Changes to a minibinder against a Bacillaceae C-type lectin domain

The target is a C-type lectin domain-containing protein from Bacillaceae, possibly a single domain of it.

Target sequence: MGIIPFCPRQLQPCEGEQCTERRAEIAVNNFDPVSGLAYLYTPQNISFENASTLCSNQGAFLASINELNQLAHMFTYTDGTGNVQRCPTLFWSTDLSGDPVIVRVMPCSGGNIEVITNFEDCLAHALCVFQ

Starting binder: SRLAIIHAYQREMARKAKRILELKRKGASKAKLRKLAKFLQAVLALAEKEVDKLPDDDDEGDPFSPRSIFKMFKRMVKYVVEEVEKD

Predicted complex (target, then binder):
């Protein structure tokens, strides 16, 4: 009741200039040979409920935190000067209890993912995994 | 239903593709990998027969249509089969 809603922001200061193009490539590739995961990625931000339903309607599952960690490497690209750029991207997932969490892949600092549990009425991408 | 059958084949293909790539990384023999790849291709063929029986897809260009998702699995299986032949 007394907690002000907080939604993590899509735009991050390290967002590379080609991240929109990179995300589009990821969305049409659908298979990551590094992790061996087949996936579907929505370019649109949607509610957790719609993300879960979207994945189940396709015979897939909303990616777990661990699966997002395995797939996070895809959200990078090498720029024209040879430098690796990050494309921080927000995804829905669940914790071990099945409660909604938001995961940022490739945050500007730290490791490959950031798990965000304190939020209210937010939208994020869905990434569905076939298992 | 037909869609449920297709989804079951798709899950089986996903599991087998991942397993083949894991075994390759662990140094499994090429003969073992080829046998598994043939089984994967057989599942793809069964899935394709079911997909071919679906009504014509009204959602042209929809990446989430059953036919579009099946095309993704065809690309995945092709990649895995080719990877098995690499040293």
């Amino acid at each position: 009741m007394g907690i002000i809603p907080f939604c993590p922001r899509q735009l991050q200061p390290c967002e590379g200039e080609q991240c929109t193009e990179r995300r589009a490539e990821i969305a049409v590739n659908n298979f990551d040979p590094v992790s061996g995961l087949a996936y579907l990625y929505t370019p649109q931000n949607i509610s957790f409920e719609n993300a879960s339903t979207l994945c189940s309607n396709q015979g897939a599952f909303l990616a777990s935190i661990n699966e997002l960690n395995q797939l996070a490497h895809m959200f990078t690209y090498t720029d024209g000067t040879g430098n690796v750029q990050r494309c921080p991207t927000l995804f829905w997932s669940t914790d071990l209890s099945g409660d909604p969490v938001i995961v940022r892949v490739m945050p500007c600092s730290g490791g490959n993912i950031e798990v965000i549990t304190n939020f209210e009425d937010c939208l994020a991408h869905a990434l569905c995994v076939f298992q | 239903s037909r869609l449920a059958i297709i989804h079951a084949y798709q899950r089986e293909m996903a599991r087998k593709a991942k397993r083949i790539l894991e075994l390759k990384r662990k140094g499994a023999s090429k003969a073992k990998l080829r046998k598994l790849a043939k089984f994967l291709q057989a599942v793809l063929a069964l899935a394709e027969k079911e997909v071919d029986k679906l009504p014509d897809d009204d959602d042209e260009g929809d990446p989430f249509s059953p036919r579009s998702i099946f095309k993704m699995f065809k690309r995945m299986v092709k990649y895995v089969v080719e990877e098995v032949e690499k040293d």

All structures and effects described here are computational predictions, not measurements.

The first variant makes the changes F64K and R75D in the binder. Loop residue F64 lies against the target's L40, T42, L54 and Q58, while R75, in helix 3, hydrogen-bonds to target N30 and the V28 backbone. Predicted affinity falls sharply. K64 keeps L40 and hydrogen-bonds to T42, but D75 has no lasting contact. Aspartate is short and cannot donate arginine's hydrogen bonds, which may explain part of the loss.

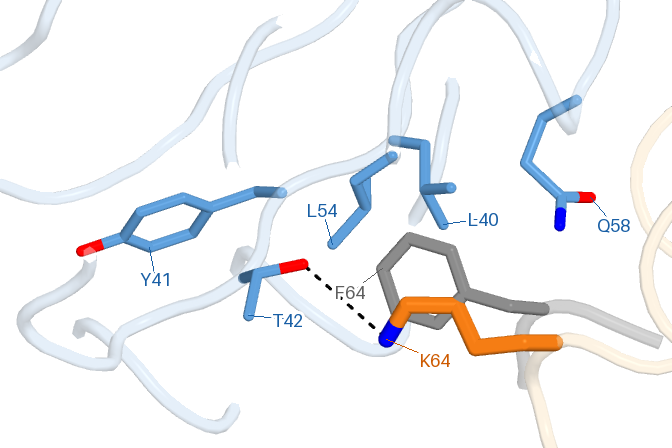
F64K beside target L40, T42, L54 and Q58, with the old side chain gray, the new one orange and target residues blue. Here and below, any dashes link polar atoms that lie close in one sampled model; the description keeps to bonds found in a majority of the models.

The starting binder remains the working design, and the next variant brings F64A and M76Y. These replace the loop's aromatic ring and a helix 3 methionine resting on target F31. The variant scores below the working design. A64 reaches only Q58. Y76 adds target A38 and a hydrogen bond to the G36 backbone, but binder L21 loses F31 and binder I69 loses L40. The lost nonpolar contact probably outweighs the additions.

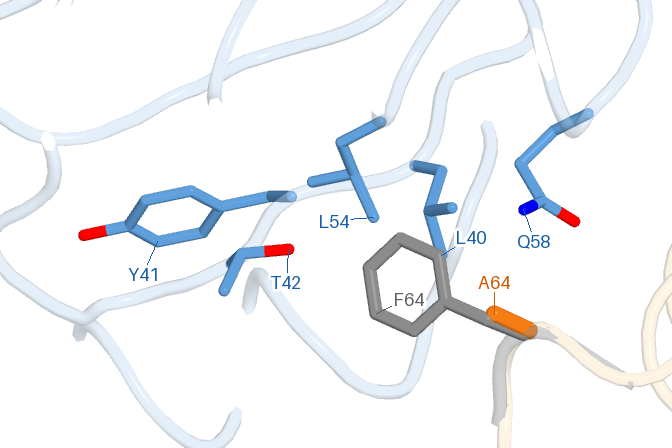
F64A with target L40, T42, L54 and Q58.

A14R and F73M alter residues in helices 1 and 3 that both touch target F130. By the model, this variant is much less likely to bind, and it has no reliable placement on the target. A long, charged arginine may not fit where alanine sits, though the loss of the F73 ring could also matter.

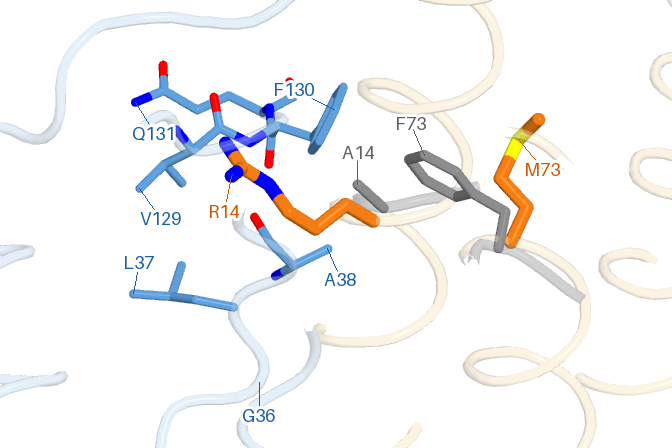
A14R and F73M, overlaid on the earlier design's pose, near target A38, F130 and Q131.

F64K returns, again replacing the ring at target L40, T42, L54 and Q58, now with F70L at a helix 3 position that makes no regular contact. Predicted binding is about unchanged, and the working design stays. K64 touches only L54 and binder I69 loses L40, while binder Q10 gains target F130 and a hydrogen bond to the Q58 backbone. Since lysine is tolerated here, R75D looks the likelier cause of the first variant's loss.

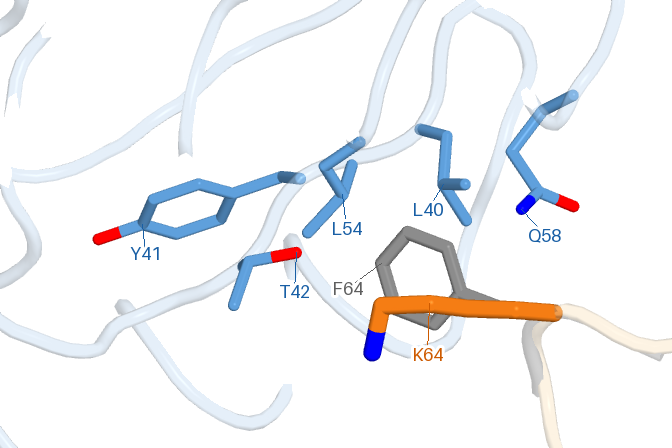
F64K among target L40, T42, L54 and Q58.

The next changes are R11F and Y79E. In helix 1, R11 lies against target Q131, and in helix 3, Y79 covers target F31 and P33. The result is a large predicted loss, with no dependable bound arrangement. Glutamate would put a charge against two nonpolar rings, a plausible penalty, but its effect cannot be separated from that of R11F.

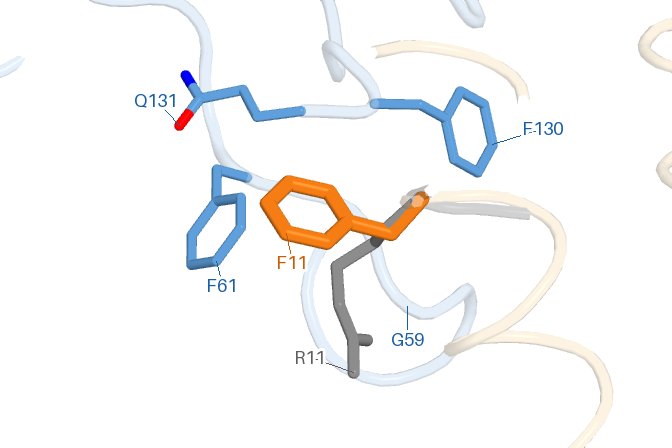
R11F, overlaid on the earlier design's pose, near target G59, F61, F130 and Q131.

A14G removes the methyl group touching target F130, and M72I replaces a helix 3 side chain spanning target N30 and F130. Predicted binding is weaker. G14 only grazes the target, and I72 keeps N30 alone. Binder K18, L21 and R75 also lose contacts with G36, F31 and V28, respectively. Both changes take cover away from F130, and glycine may also loosen the helix.

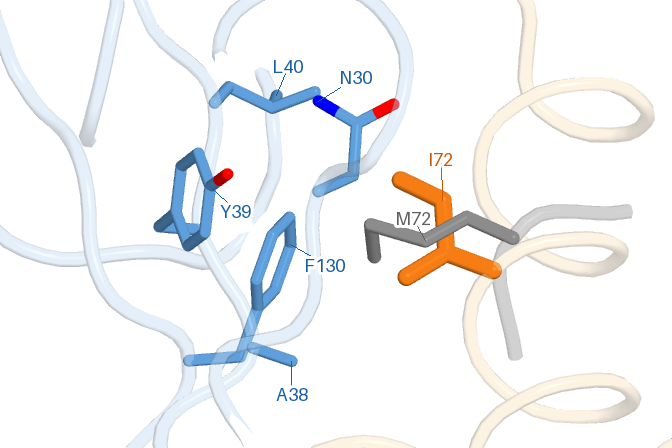
M72I with target N30, A38, L40 and F130.

R15N is paired with M72V. R15, in helix 1, lies along target Q131 and hydrogen-bonds to its backbone, while M72 bridges N30 and F130. This variant scores far below the working design. N15 retains the hydrogen bond but loses the packing, and V72, like isoleucine before it, misses F130. Binder K18 and L21 again lose G36 and F31. Side-chain reach seems to matter at both positions.

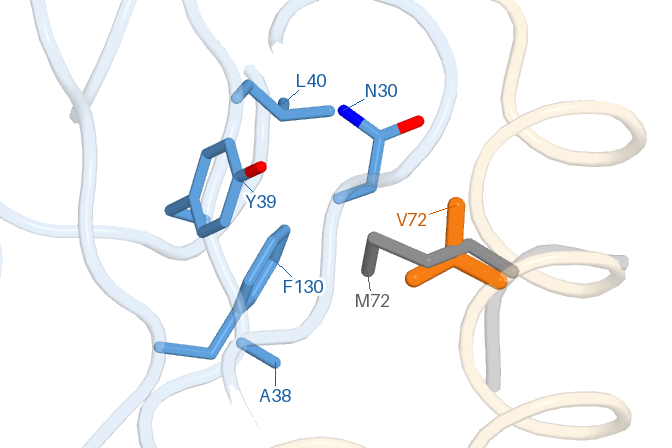
M72V with target N30, A38, L40 and F130.

R11Q and K18R change helix 1 residues that touch target Q131 and target G36 and L37, respectively. Predicted affinity holds roughly level, so neither is kept. Q11 trades Q131 for a hydrogen bond to the target's G59 backbone. R18 preserves the lysine's contacts and adds hydrogen bonds to the backbone of F130 and Q131. These exchanges may offset each other, and extra hydrogen bonds need not bring a gain.

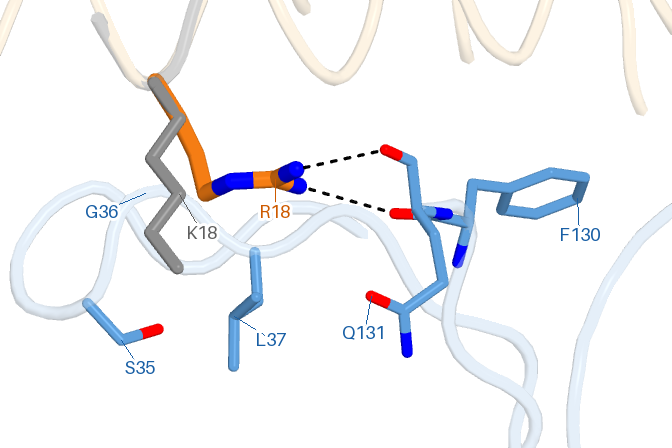
K18R near target G36, L37, F130 and Q131.

R15H and F64S replace the arginine bonded to target Q131 and the ring lying across target L40, T42, L54 and Q58. Predicted binding is much weaker. H15 merely brushes Q131, S64 has only faint contact with L40 and Q58, and binder R75 loses its bond to V28. Shorter side chains apparently thin two separate parts of the interface at once.

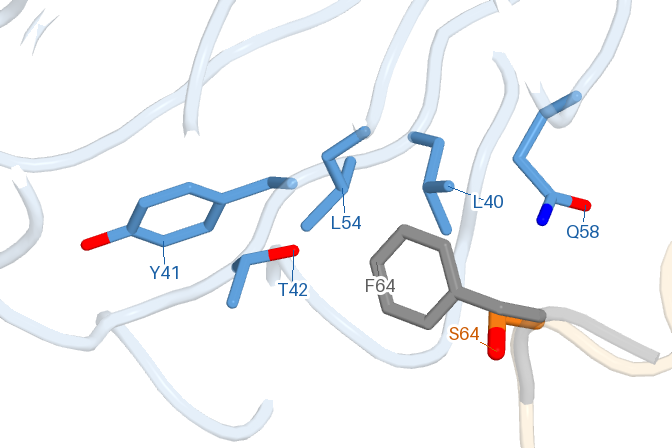
F64S beside target L40, T42, L54 and Q58.

I5R, in helix 1, and V80I, in helix 3, change residues that have no consistent contact with the target. Predicted affinity rises, and both changes enter the working design. R5 still makes no steady contact, and I80 lightly touches target F31. The extra carbon may help fill the space by that ring, but so little contact does not clearly explain the gain.

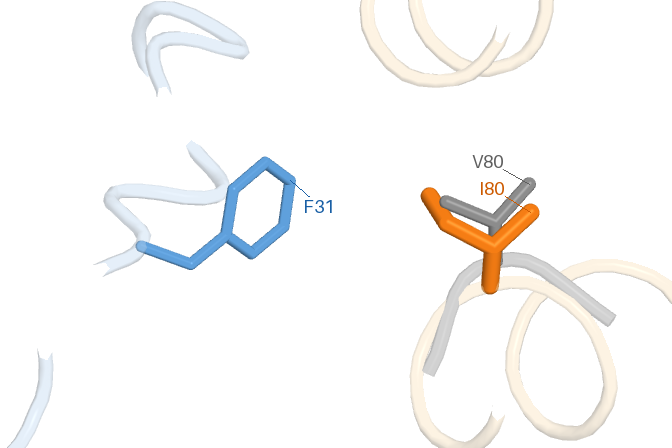
V80I next to target F31.

L21W and Y79G follow. In the working design, L21 of helix 1 and Y79 of helix 3 both rest on target F31 and P33. The model makes this variant far less likely to bind. W21 keeps both partners, whereas G79 loses them. Removing the tyrosine ring is the more evident cause, consistent with the Y79E variant, although tryptophan's bulk may contribute.

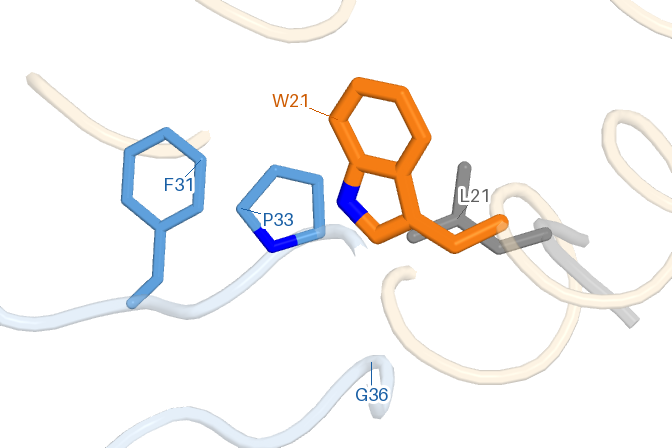
L21W with target F31, P33 and G36.

A14L and R15M alter neighbors that contact target F130 and Q131, respectively. Predicted affinity drops steeply, and the model cannot settle on a bound position. Leucine may crowd F130, and methionine lacks arginine's hydrogen-bonding group, but without a trustworthy structure both ideas are tentative.

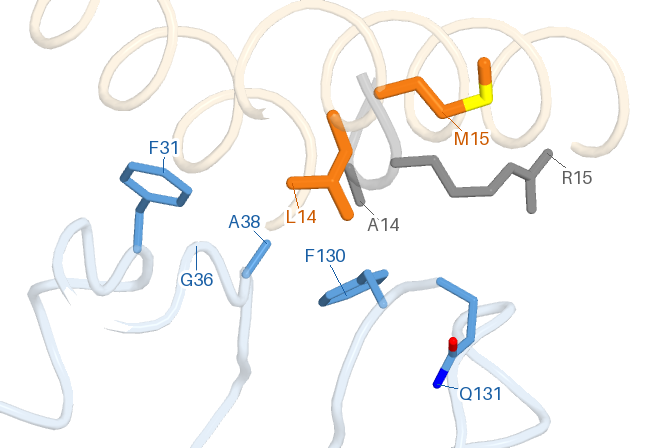
A14L and R15M near target G36, A38, F130 and Q131.

Y9K and Q10N both lie in helix 1, where Y9 has no steady target contact and Q10 only skims target Q58 and F130. The outcome is a predicted gain, and the pair joins I5R and V80I in the working design. K9 stays out of contact, N10 sits against F130, and binder R11 gains a hydrogen bond to the G59 backbone. The shorter amide may let the helix seat better, though Y9K could share the credit.

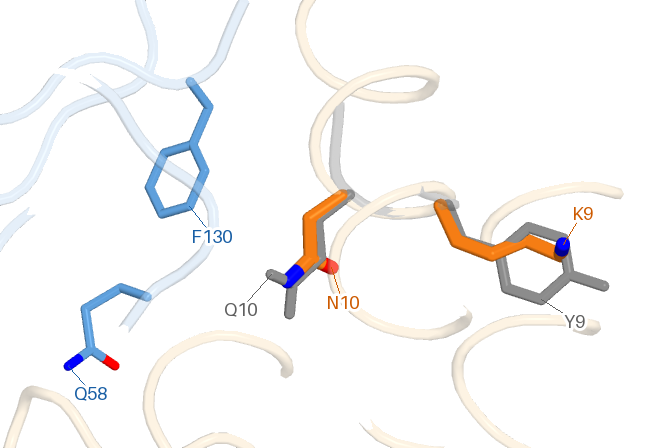
Q10N and Y9K with target Q58 and F130.

N10H and A14I replace two helix 1 residues that now touch target F130. The variant scores well below the working design. I14 reaches F130 and Q131, but H10 hardly meets F130. Binder H7 gains a bond to the Q58 backbone, while R11 loses its G59 bond and R15 loses Q131 altogether. The larger side chains probably shift the helix away from its former contacts.

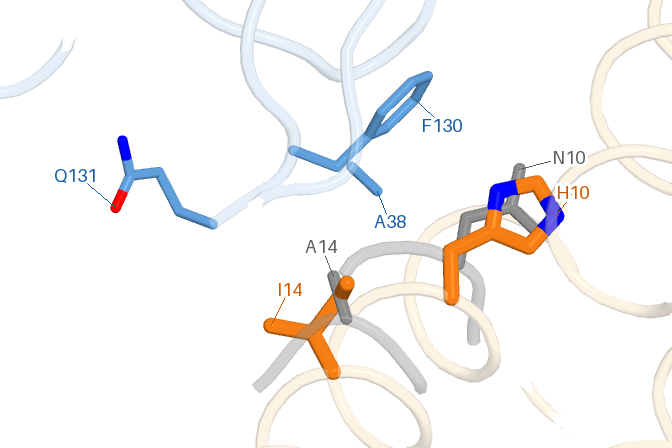
A14I and N10H near target A38, F130 and Q131.

H7Q and R11L change two helix 1 residues that hydrogen-bond to the target's G59 backbone. H7 also lies against Q58 and G59, and R11 against Q131. Predicted affinity falls. Q7 keeps the packing but bonds to the N57 backbone instead, and L11 touches F130 in place of Q131. Neither bonds to G59 now, suggesting that this stretch of backbone favors a polar partner.

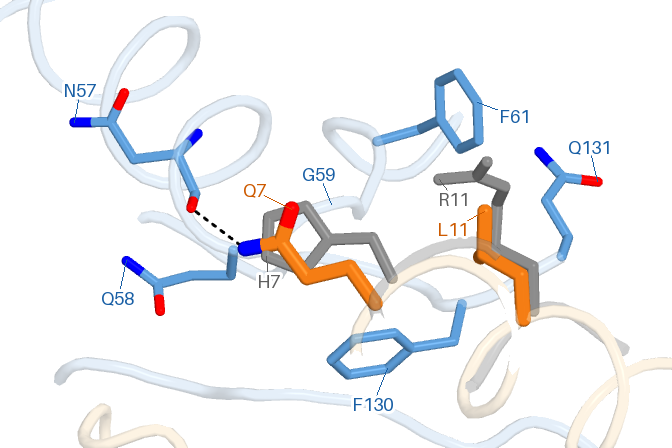
H7Q and R11L with target N57, Q58, G59, F130 and Q131.

H7L and M76F replace the histidine at target Q58 and G59 and the methionine on target F31. This gives a large predicted loss. L7 keeps only Q58, while F76 touches F31 and adds A38. Binder R11 loses G59 and Q131, and R15 loses its Q131 hydrogen bond. Leucine cannot replace histidine's bond, and a ring at position 76 may disturb the fit, as tyrosine may have done.

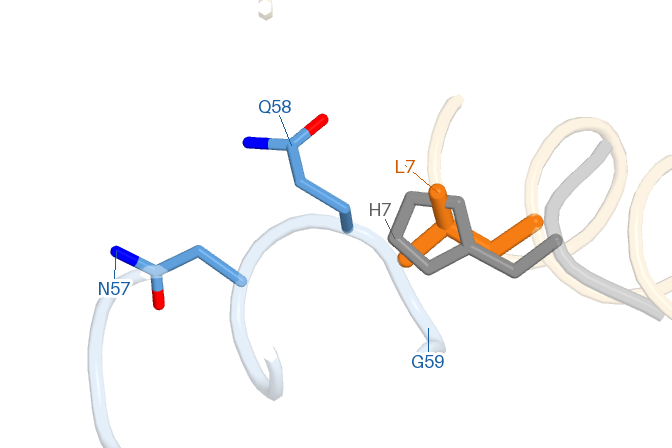
H7L beside target N57, Q58 and G59.

R25P comes with F73H. In the working design, R25 of helix 1 hydrogen-bonds to the target's V34 backbone, and F73 contacts target A38 and F130. The variant is less likely to bind, by the model. P25 loses contact and H73 keeps only F130, although binder M72 picks up A38. Proline may distort the helix as well as removing the bond, and histidine is probably too polar for this patch.

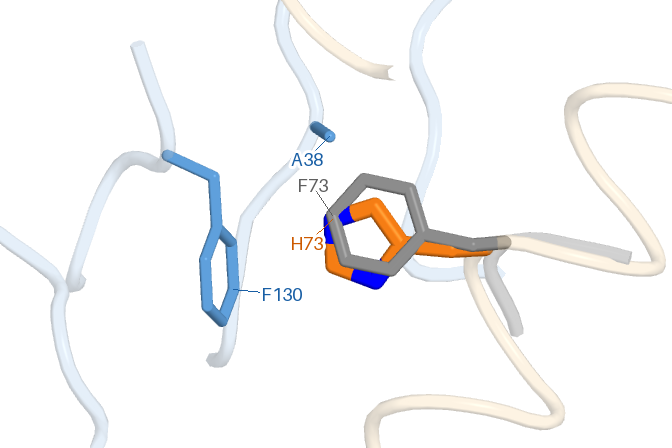
F73H with target A38 and F130.

A14Q and F73Y enlarge the alanine against target F130 and add a hydroxyl to the ring against A38 and F130. Predicted binding weakens greatly, and no credible placement emerges. Every variant with a larger residue at position 14 shows a large predicted loss, which points to limited room, though the added hydroxyl may also be unfavorable.

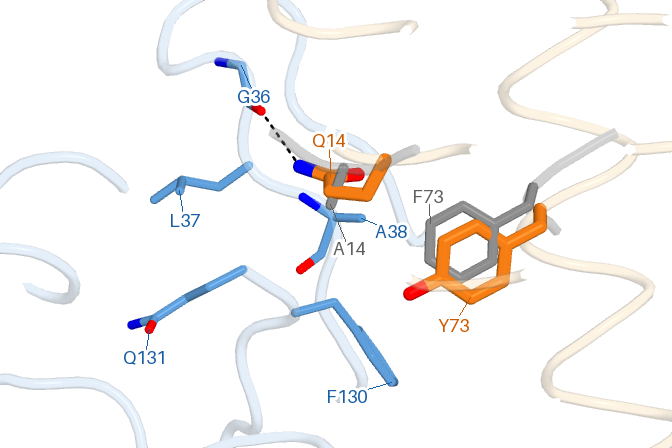
A14Q and F73Y near target G36, A38, F130 and Q131.

The best design carries I5R, Y9K, Q10N and V80I. It scores far above the starting binder, and its interface is predicted with confidence.

Final binder: SRLARIHAKNREMARKAKRILELKRKGASKAKLRKLAKFLQAVLALAEKEVDKLPDDDDEGDPFSPRSIFKMFKRMVKYIVEEVEKD

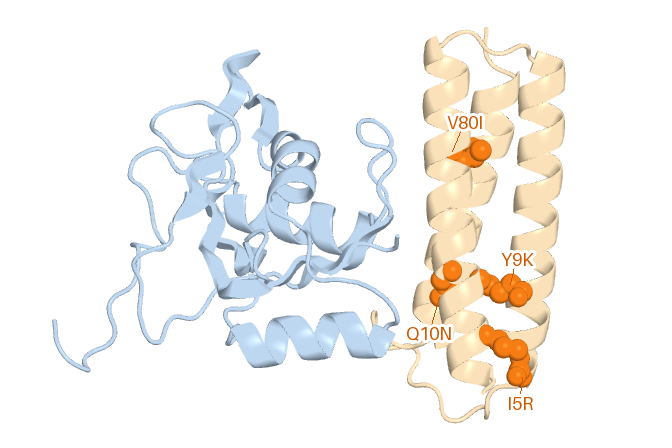
The final complex, with the target pale blue, the binder pale orange and side chains that differ from the start as orange spheres.

The predictions favor a close, mostly nonpolar fit around target F130, supplied by the binder's small A14, long M72, aromatic F73, I69 and the short amide of N10. At target F31 and P33 they favor L21 and the ring of Y79, with flexible M76 on F31. Binder F64 covers the patch around target L40 and L54, although lysine is tolerated there in one pairing.

Around these patches, the predictions favor polar side chains with enough reach: binder H7 and R11 at the target's G59 backbone, R15 at Q131, R25 at V34 and R75 at N30. Glutamine at 11 is tolerated together with arginine at 18. The changes to avoid are bulk or glycine at 14, replacement of R15, branched residues at 72, rings at 76, acid at 75, loss of the ring at 79 and nonpolar residues at 7 or 11. Because all changes come in pairs, these preferences are inferred from patterns across variants.